# Fitting a minibinder to a DUF1499 protein

The surface covered by the binder consisted of two loops and a neighbouring helix, with exposed hydrophobic side chains bordered by lysines. It belonged to a DUF1499 domain-containing protein from Actinomycetes.

Target sequence: MGSSATTTIDLAVTPDRAVAAVQRVVADNRFTPGEPSPDGHVVAFRTRKTMLSWELDAVATVTEAGAGSRVELTVDTAPGRPKALLDGKKNRKSVEKLAAQVEAAATA

Starting minibinder, 92 residues: GKLSKKEEMILISKEVIEIFAKDPKGQKYKKKVEKLLKKFKKKPDKKKALEKFFDKVFKVAEKFDEVVPLDKDIPDVALYFLLDRMYQLIQQ

Co-folded model of the target and the binder:
């Protein structure tokens, strides 16, 4: 119930290409990759601290969707950071921004 | 006495402007918030007006944060805390 935010996007690319798009966003933003998943279709990472945000723990879950793929992105403030009333609103905007970056990377 | 919510938000917005002013790339964002402040000063001290002002300042801060990297002269998450203080005033 707290600061977690989730969004879902549908992409016209295969699941493998969607995973690559997420990994491109992670690399381009110099985020910290998390543990690899066994099947490669769950991508965990931690974002970087900024002037407007603590680090976020993020998970992208990629599945088949018709001829393309679906990416579910979830973010939450990393453990041990102060809690703020703004967290829900700010993290919602953050996950939407990450989703837009993934979509752009998939279509580049 | 005690400052109104609107007066406190004006003071916090000036702190946001000071953060923007620390970087040359921040000048256009500083000017955007200064224009928002001029309009906000004419608005009533009511929740809807406070929310609209906050949302506009938040959007400017997001754009600034995208283009200006963290700097030793600006504390980590400084905009986060200032914006949270504004948000708390609105939610009271």
């Amino acid at each position: 119930m707290g600061s977690s935010a989730t969004t879902t996007i549908d992409l016209a690319v295969t699941p493998d290409r969607a995973v690559a798009a997420v990994q491109r966003v992670v690399a381009d933003n110099r985020f910290t990759p998390g543990e690899p998943s066994p099947d490669g279709h769950v991508v965990a990472f931690r974002t970087r601290k900024t002037m407007l945000s603590w680090e976020l723990d993020a998970v992208a879950t990629v599945t088949e969707a018709g001829a393309g793929s679906r990416v579910e992105l979830t973010v939450d403030t990393a453990p041990g950071r102060p809690k703020a009333l703004l967290d829900g609103k700010k993290n919602r905007k953050s996950v939407e921004k990450l989703a837009a970056q993934v979509e752009a990377a998939a279509t580049a | 006495g005690k400052l109104s919510k609107k007066e406190e938000m004006i003071l916090i917005s000036k702190e946001v402007i000071e953060i923007f002013a620390k970087d040359p790339k921040g000048q256009k964002y500083k000017k955007k918030v200064e224009k928002l402040l001029k309009k906000f000063k004419k608005k009533p001290d009511k929740k809807k007006a406070l929310e609209k002002f906050f949302d506009k300042v938040f959007k400017v801060a997001e754009k600034f944060d995208e283009v200006v990297p963290l700097d030793k002269d600006i504390p980590d998450v400084a905009l986060y805390f200032l914006l949270d203080r504004m948000y708390q005033l609105i939610q009271q």

One target loop presented K49, T50, M51, L52 and W54. The other presented A84 and L85, leading into a helix bearing L86, K89, K90, K93 and K97. The binder met them with its third and fourth helices and the loop between.

Every structure and outcome here was computed, so the rankings describe predicted binding, with nothing measured. A script chose substitutions in the binder, and each variant was compared with the template, the best design up to that point.

## The fourth helix

We begin with F81Y, at a binder phenylalanine that lay against target W54. The variant ranked about the same and was not kept. The tyrosine retained that contact and hydrogen-bonded to target W54 and the P82 backbone, while binder A78 lost a backbone hydrogen bond to target M51. Extra polar contacts brought no evident benefit.

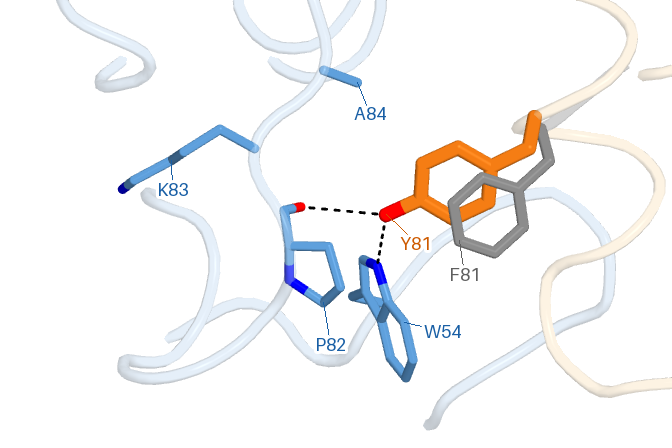
F81Y beside target W54, P82, K83 and A84, with the old side chain gray, the new one orange and the target blue. Only one of the repeated predictions is pictured each time, with dashes for its possible hydrogen bonds; the description keeps to bonds found in a majority of the models.

Further along, Q91V replaced a glutamine resting on target L85. Again the ranking was essentially unchanged, and the starting design remained the template. Valine only grazed L85, and binder Q92 picked up the contact, suggesting that this end of the helix was forgiving.

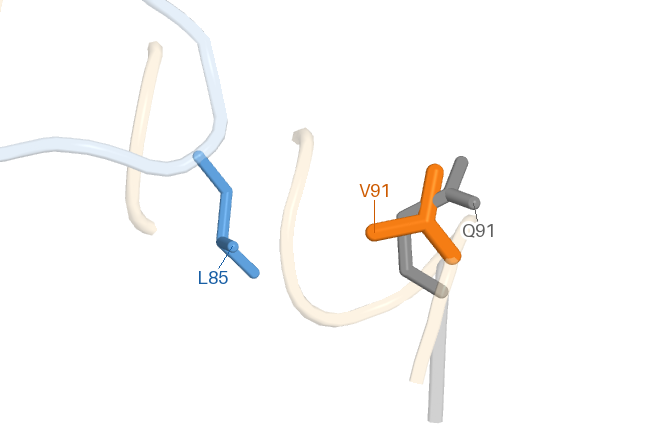
Q91V next to target L85.

## Across the central hydrophobic patch

The next variant combined F54Y, A61I and D76T. Binder F54 had leaned on target L86 and K89, A61 had brushed target L52, and D76 had formed a salt bridge with target K49. It ranked far worse, with no reliable bound structure. Crowding by the larger side chains or loss of the charge pair might have been responsible.

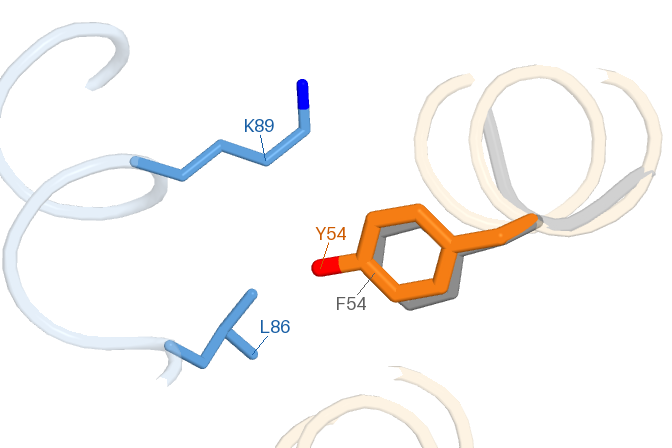
F54Y near target L86 and K89, overlaid on the template's pose.

D65L, Y80R and D84E came together. Binder D65 had hydrogen-bonded to target T50 and the M51 backbone. Y80 had sat among target L52, W54, A84 and K90, hydrogen-bonding to D87, while binder D84 had bonded to the backbone of target L85 and L86. This variant also ranked far worse and could not be placed with confidence. Plausibly, leucine could not replace the hydrogen bonds, and arginine suited neither the hydrophobic neighbours nor the nearby lysine.

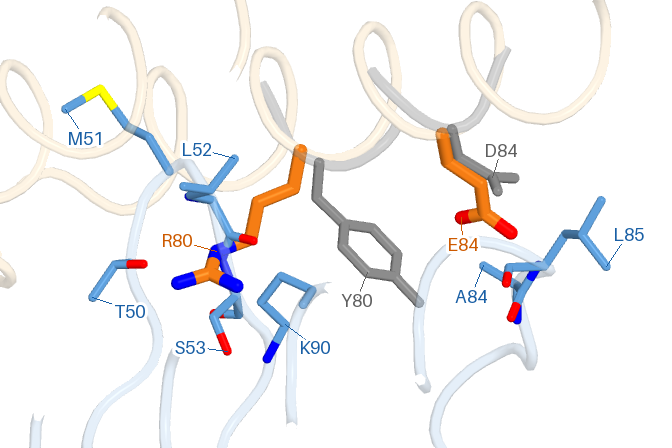
Y80R and D84E on the template's pose, with target M51, L52, A84, L85 and K90.

Then came D65K, E66K and L79F. Besides the hydrogen-bonding D65, these replaced a glutamate paired with target K97 and a leucine nestled against target M51 and L52. The ranking was far worse, and the pose uncertain. Turning acids into lysines beside a lysine-rich surface probably hurt, although the bulkier phenylalanine could have contributed.

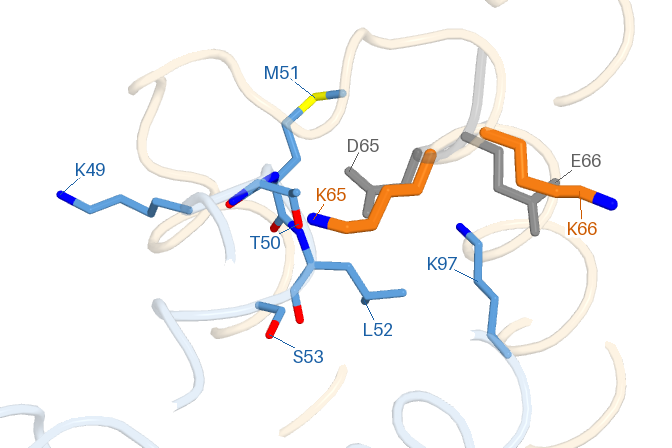
D65K and E66K on the template's pose, near target T50, M51, L52 and K97.

Another combination was D65F, V77M and Q91S. Binder D65 had bonded to target T50 and M51, V77 had touched target K49, S53 and W54, and Q91 had met target L85. It ranked far below the template. F65 touched target L52 but made no hydrogen bonds. M77 added contact with target M51 but lost the backbone bond to T50, and S91 hardly reached L85. Hydrophobic contact apparently could not replace the polar grip on this loop.

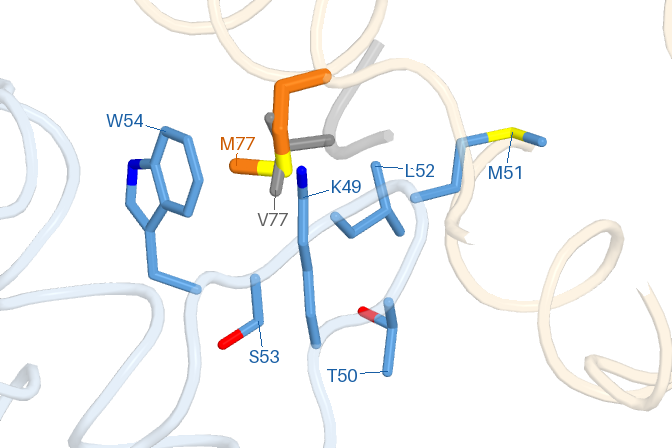
V77M along the target loop from K49 to W54.

## The target's lysine-rich helix

D55Q and E62K altered the binder's salt-bridge partners for target K89 and K93, respectively; E62 had also touched target L52. The pair ranked far worse. Q55 made no lasting contact, and K62 kept only L52. Removing negative charge while adding positive charge was a likely poor match for this helix.

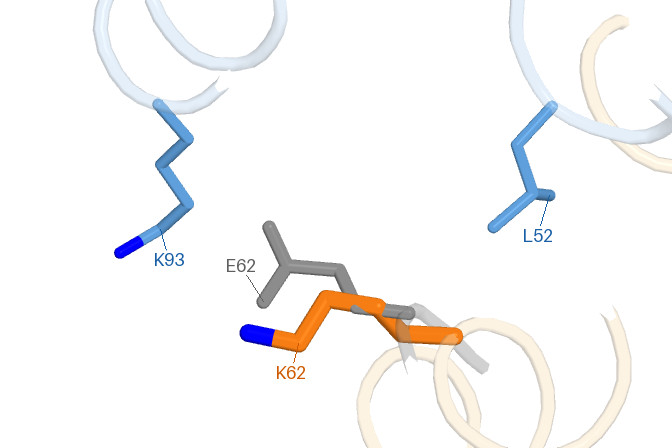
E62K beside target L52 and K93.

D65K and E66K returned, now with K41R. Binder K41 had had no regular contact with the target, whereas D65 had bonded to target T50 and M51, and E66 to K97. Once more the variant ranked far worse. R41 and K66 stayed clear of the target, and K65 lost the hydrogen bonds and lay close to target K97. Binder F58 also slipped off target L52, K89 and K93. Repulsion may have disturbed the seating of the third helix.

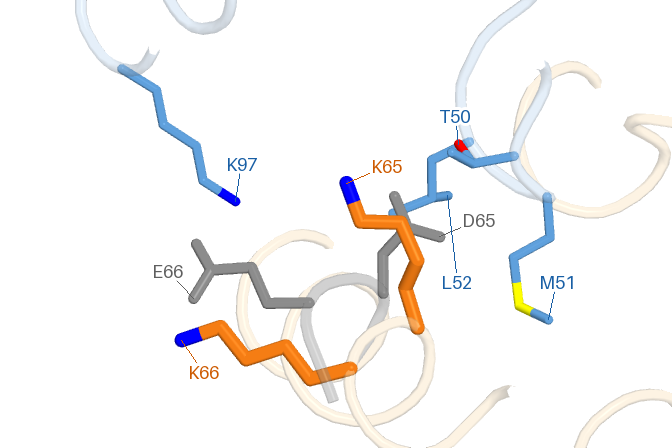
D65K and E66K with target T50, M51, L52 and K97.

## The hydrophobic side chains of both loops

L79Y, Y80K and Y87V changed the fourth helix. Binder L79 and Y80 had held target M51 through backbone hydrogen bonds and touched L52, and Y87 had covered target L85, L86 and K89. The result ranked far worse, without a dependable pose. As with the earlier arginine, a positive charge at position 80 was a suspect, though the accompanying substitutions prevented a firm conclusion.

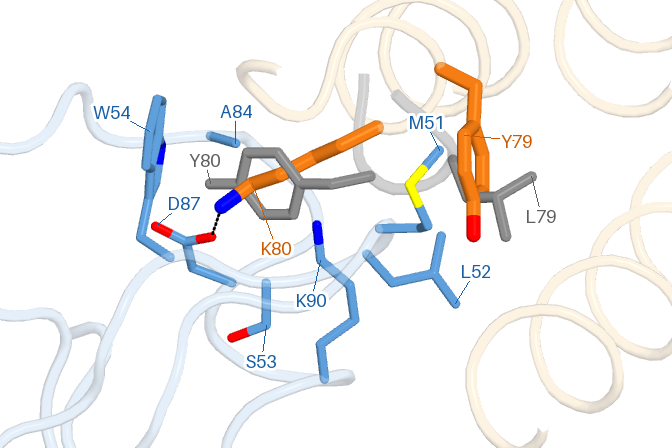
Y80K and L79Y with target M51, L52, W54, A84, D87 and K90.

F54N, D84N and Y87M all involved binder residues touching target L86, with F54 and Y87 also reaching K89. This variant ranked worse. N54 fell away from the target, N84 preserved the aspartate's backbone hydrogen bonds, and M87 retained target L85 and L86 but not K89. Losing the ring at position 54 seemed the likeliest cause, though it was not tested alone.

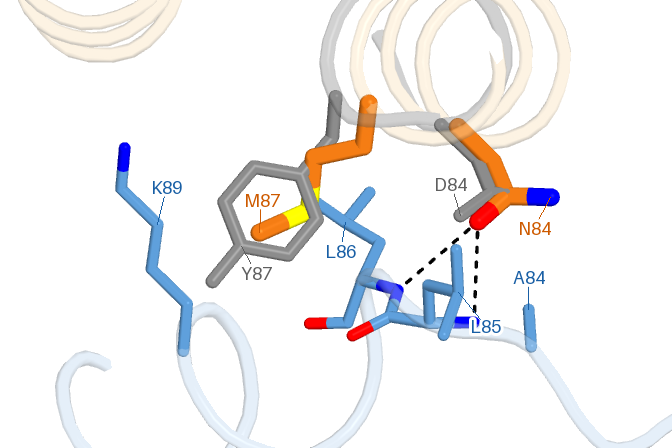
D84N and Y87M facing target A84, L85, L86 and K89.

## The binder's connecting loop

L70K and I74P replaced a leucine lying along target K49, T50 and M51 and an isoleucine touching M51. The variant ranked better and became the template. K70 made a backbone hydrogen bond with target R48, while P74 made one with K49 and settled against K49 through M51. Binder D73 gained a salt bridge to target R48, although D65 lost its bond to M51. Proline restricts backbone motion, so the pair may have favored a better-fitting loop shape.

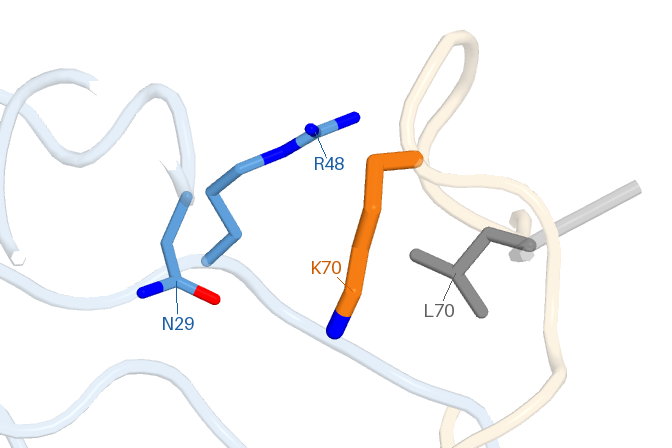
L70K near target N29 and R48, with the old binder overlaid on the new pose.

## The rim and the third helix

On that template, F64S and Q88L changed a phenylalanine that only skimmed target M51 and a glutamine against target L85. The ranking was far worse, and no convincing pose emerged. Those modest contacts did not explain the drop; F64 may have been supporting the binder's own fold.

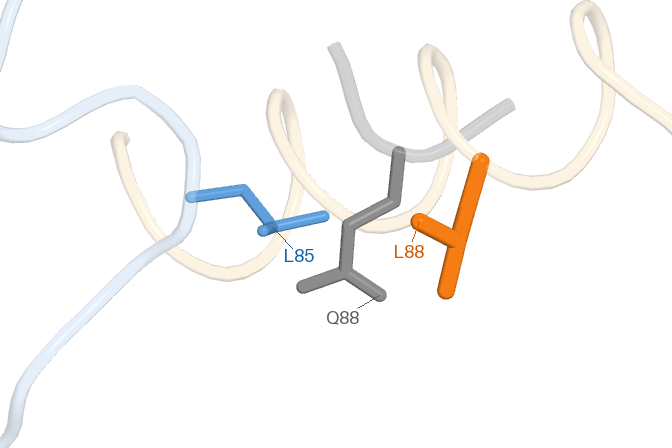
Q88L beside target L85.

Next were F58N and D65Y. Binder F58 had spanned target L52, K89, K90 and K93, and D65 still hydrogen-bonded to target T50. This pair too ranked far worse, leaving the binder's position unresolved. Lysine's long carbon chain makes a good surface for a ring, which asparagine probably could not cover, and tyrosine may have disrupted the T50 bond.

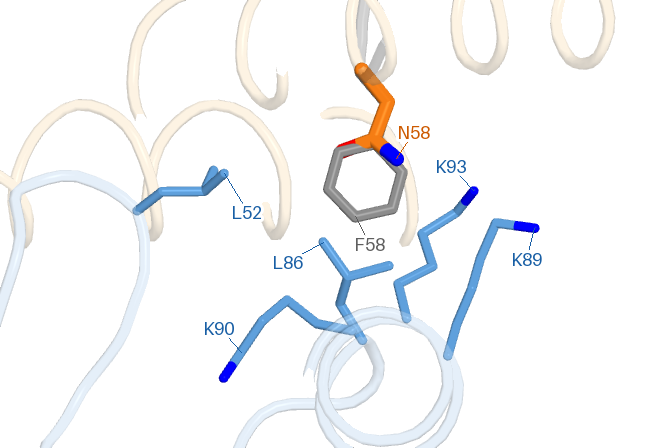
F58N on the template's pose, among target L52, L86, K89, K90 and K93.

E62Y and V77I replaced the glutamate touching target L52 and paired with K93, and the valine against target K49, S53 and W54. The variant ranked level with the template and was set aside. Y62 lay across target L52, K93 and K97 and hydrogen-bonded to S94, while I77 lost K49. The ring's broader contact may have compensated for the salt bridge.

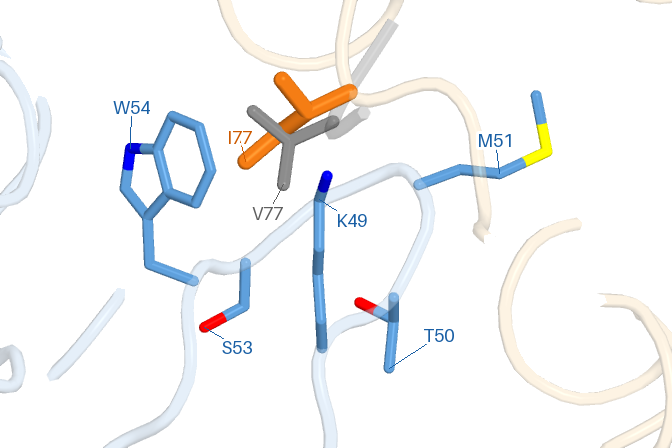
V77I with target K49, T50, M51, S53 and W54.

## Between the target's loops and helix

Y80F removed just a hydroxyl. The binder's tyrosine had sat among target L52, W54, A84, L86 and K90, hydrogen-bonding to D87 and the L86 backbone. It ranked better, and F80 joined the template. Phenylalanine gave up those bonds but kept the surrounding contacts and the backbone bond to target M51. Burying a hydroxyl means stripping away its water, and here the hydrogen bonds may not have repaid that cost.

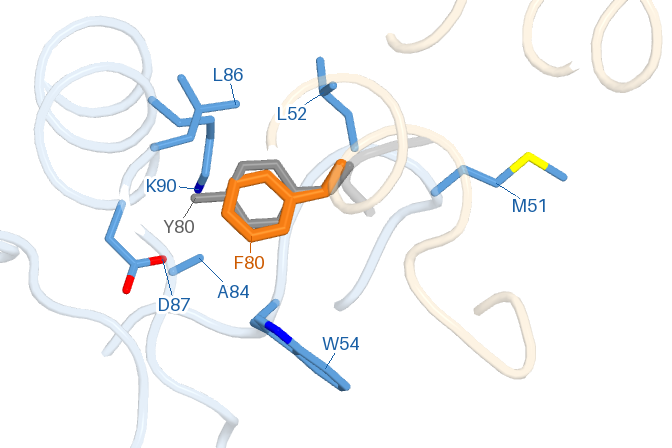
Y80F surrounded by target M51, L52, W54, A84, L86, D87 and K90.

E62W followed, at a glutamate now simply touching target L52 and K93. The ranking hardly moved, so the template stood. Tryptophan extended the contact to target K90, S94 and K97, but binder F58 lost target L52 and E66 lost its salt bridge to K97. The gains and losses may have cancelled.

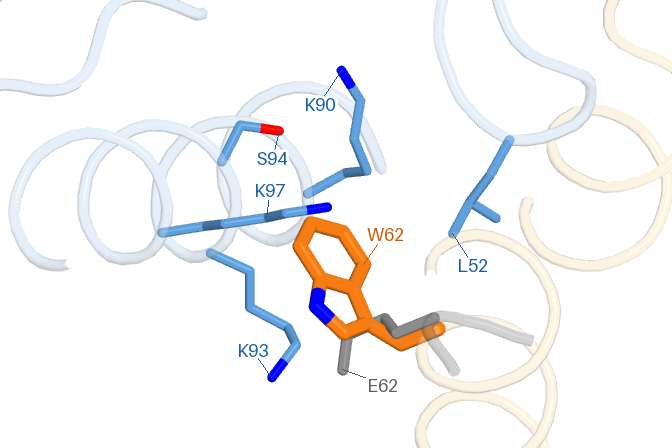
E62W against target L52, K90, K93, S94 and K97.

## Around target W54 and K97

V77H revisited the valine against target K49, S53 and W54. It ranked worse and was dropped. Histidine kept those neighbours and added a hydrogen bond to the W54 backbone, but binder D73 lost its salt bridge to target R48. The larger, polar ring may have nudged the binder's loop out of position.

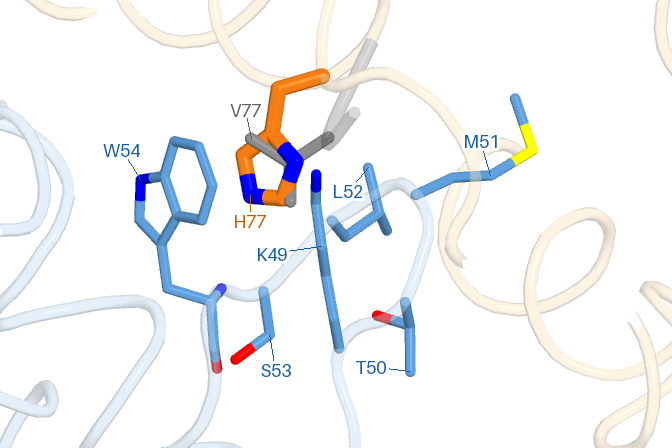
V77H beside target K49 through W54.

E66D shortened the acid paired with target K97. It ranked much like the template, which stayed in place. Aspartate preserved the salt bridge, presumably because the flexible lysine could reach either acid.

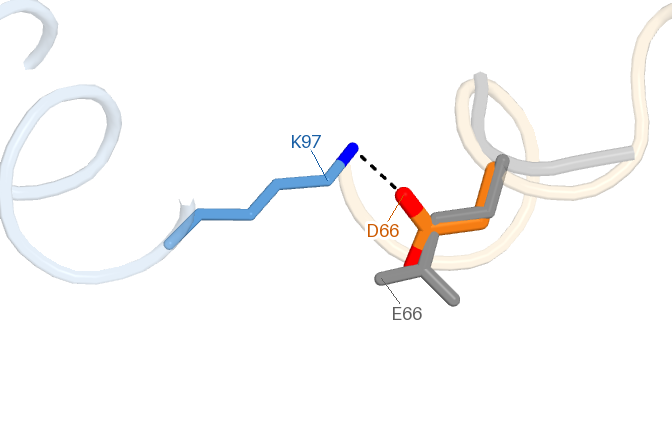
E66D with target K97.

E62W then reappeared with F81E and Y87L. Binder E62 had touched target L52 and K93, F81 target W54, and Y87 target L85, L86 and K89. This variant ranked better and was adopted. W62 again spread along the target helix, E81 made no persistent contact, and L87 kept target L85 and L86. Binder F58 gained target L86, while E66 lost its salt bridge. Since E62W alone had changed little, the gain probably needed one or both of its companions, but the contacts did not reveal which.

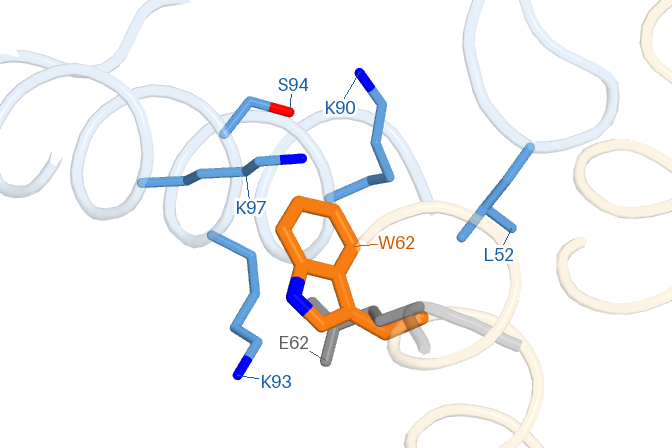
E62W with target L52, K90, K93, S94 and K97.

## What this target wants

That last variant was the best overall. Carrying E62W, L70K, I74P, Y80F, F81E and Y87L, it ranked far better than the start, with a confidently predicted interface.

Final sequence: GKLSKKEEMILISKEVIEIFAKDPKGQKYKKKVEKLLKKFKKKPDKKKALEKFFDKVFKVAWKFDEVVPKDKDPPDVALFELLDRMLQLIQQ

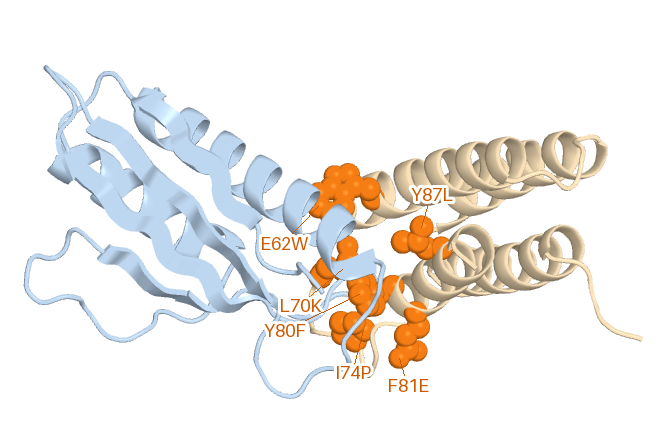
The final complex, with the target pale blue, the binder pale orange and the changed side chains as orange spheres.

The predictions favored a hydrophobic centre held by backbone hydrogen bonds. Binder residues 78 to 80 bonded to the backbone of target M51, with L79 against M51 and L52. Phenylalanine was preferred to tyrosine at binder position 80, the clearest gain from a single substitution. Binder F54, F58 and W62 covered the target's lysine-rich helix, and L87 met target L85 and L86.

Around that centre, the favored design kept binder D55 for target K89, D65 for T50, and D84 for the L85 and L86 backbone. Every variant replacing D65 ranked far worse, although each carried other substitutions. The binder's loop did best with K70 and P74 together and a compact hydrophobic residue at 77. Position 66 accepted either acid, and 81 and 91 appeared tolerant.

Mostly on evidence from combined substitutions, the predictions argued against positive charge at binder positions 62, 65, 66 and 80, and against small polar replacements for F54, F58 or F64. They also discouraged histidine at 77, where an added hydrogen bond came with a worse ranking.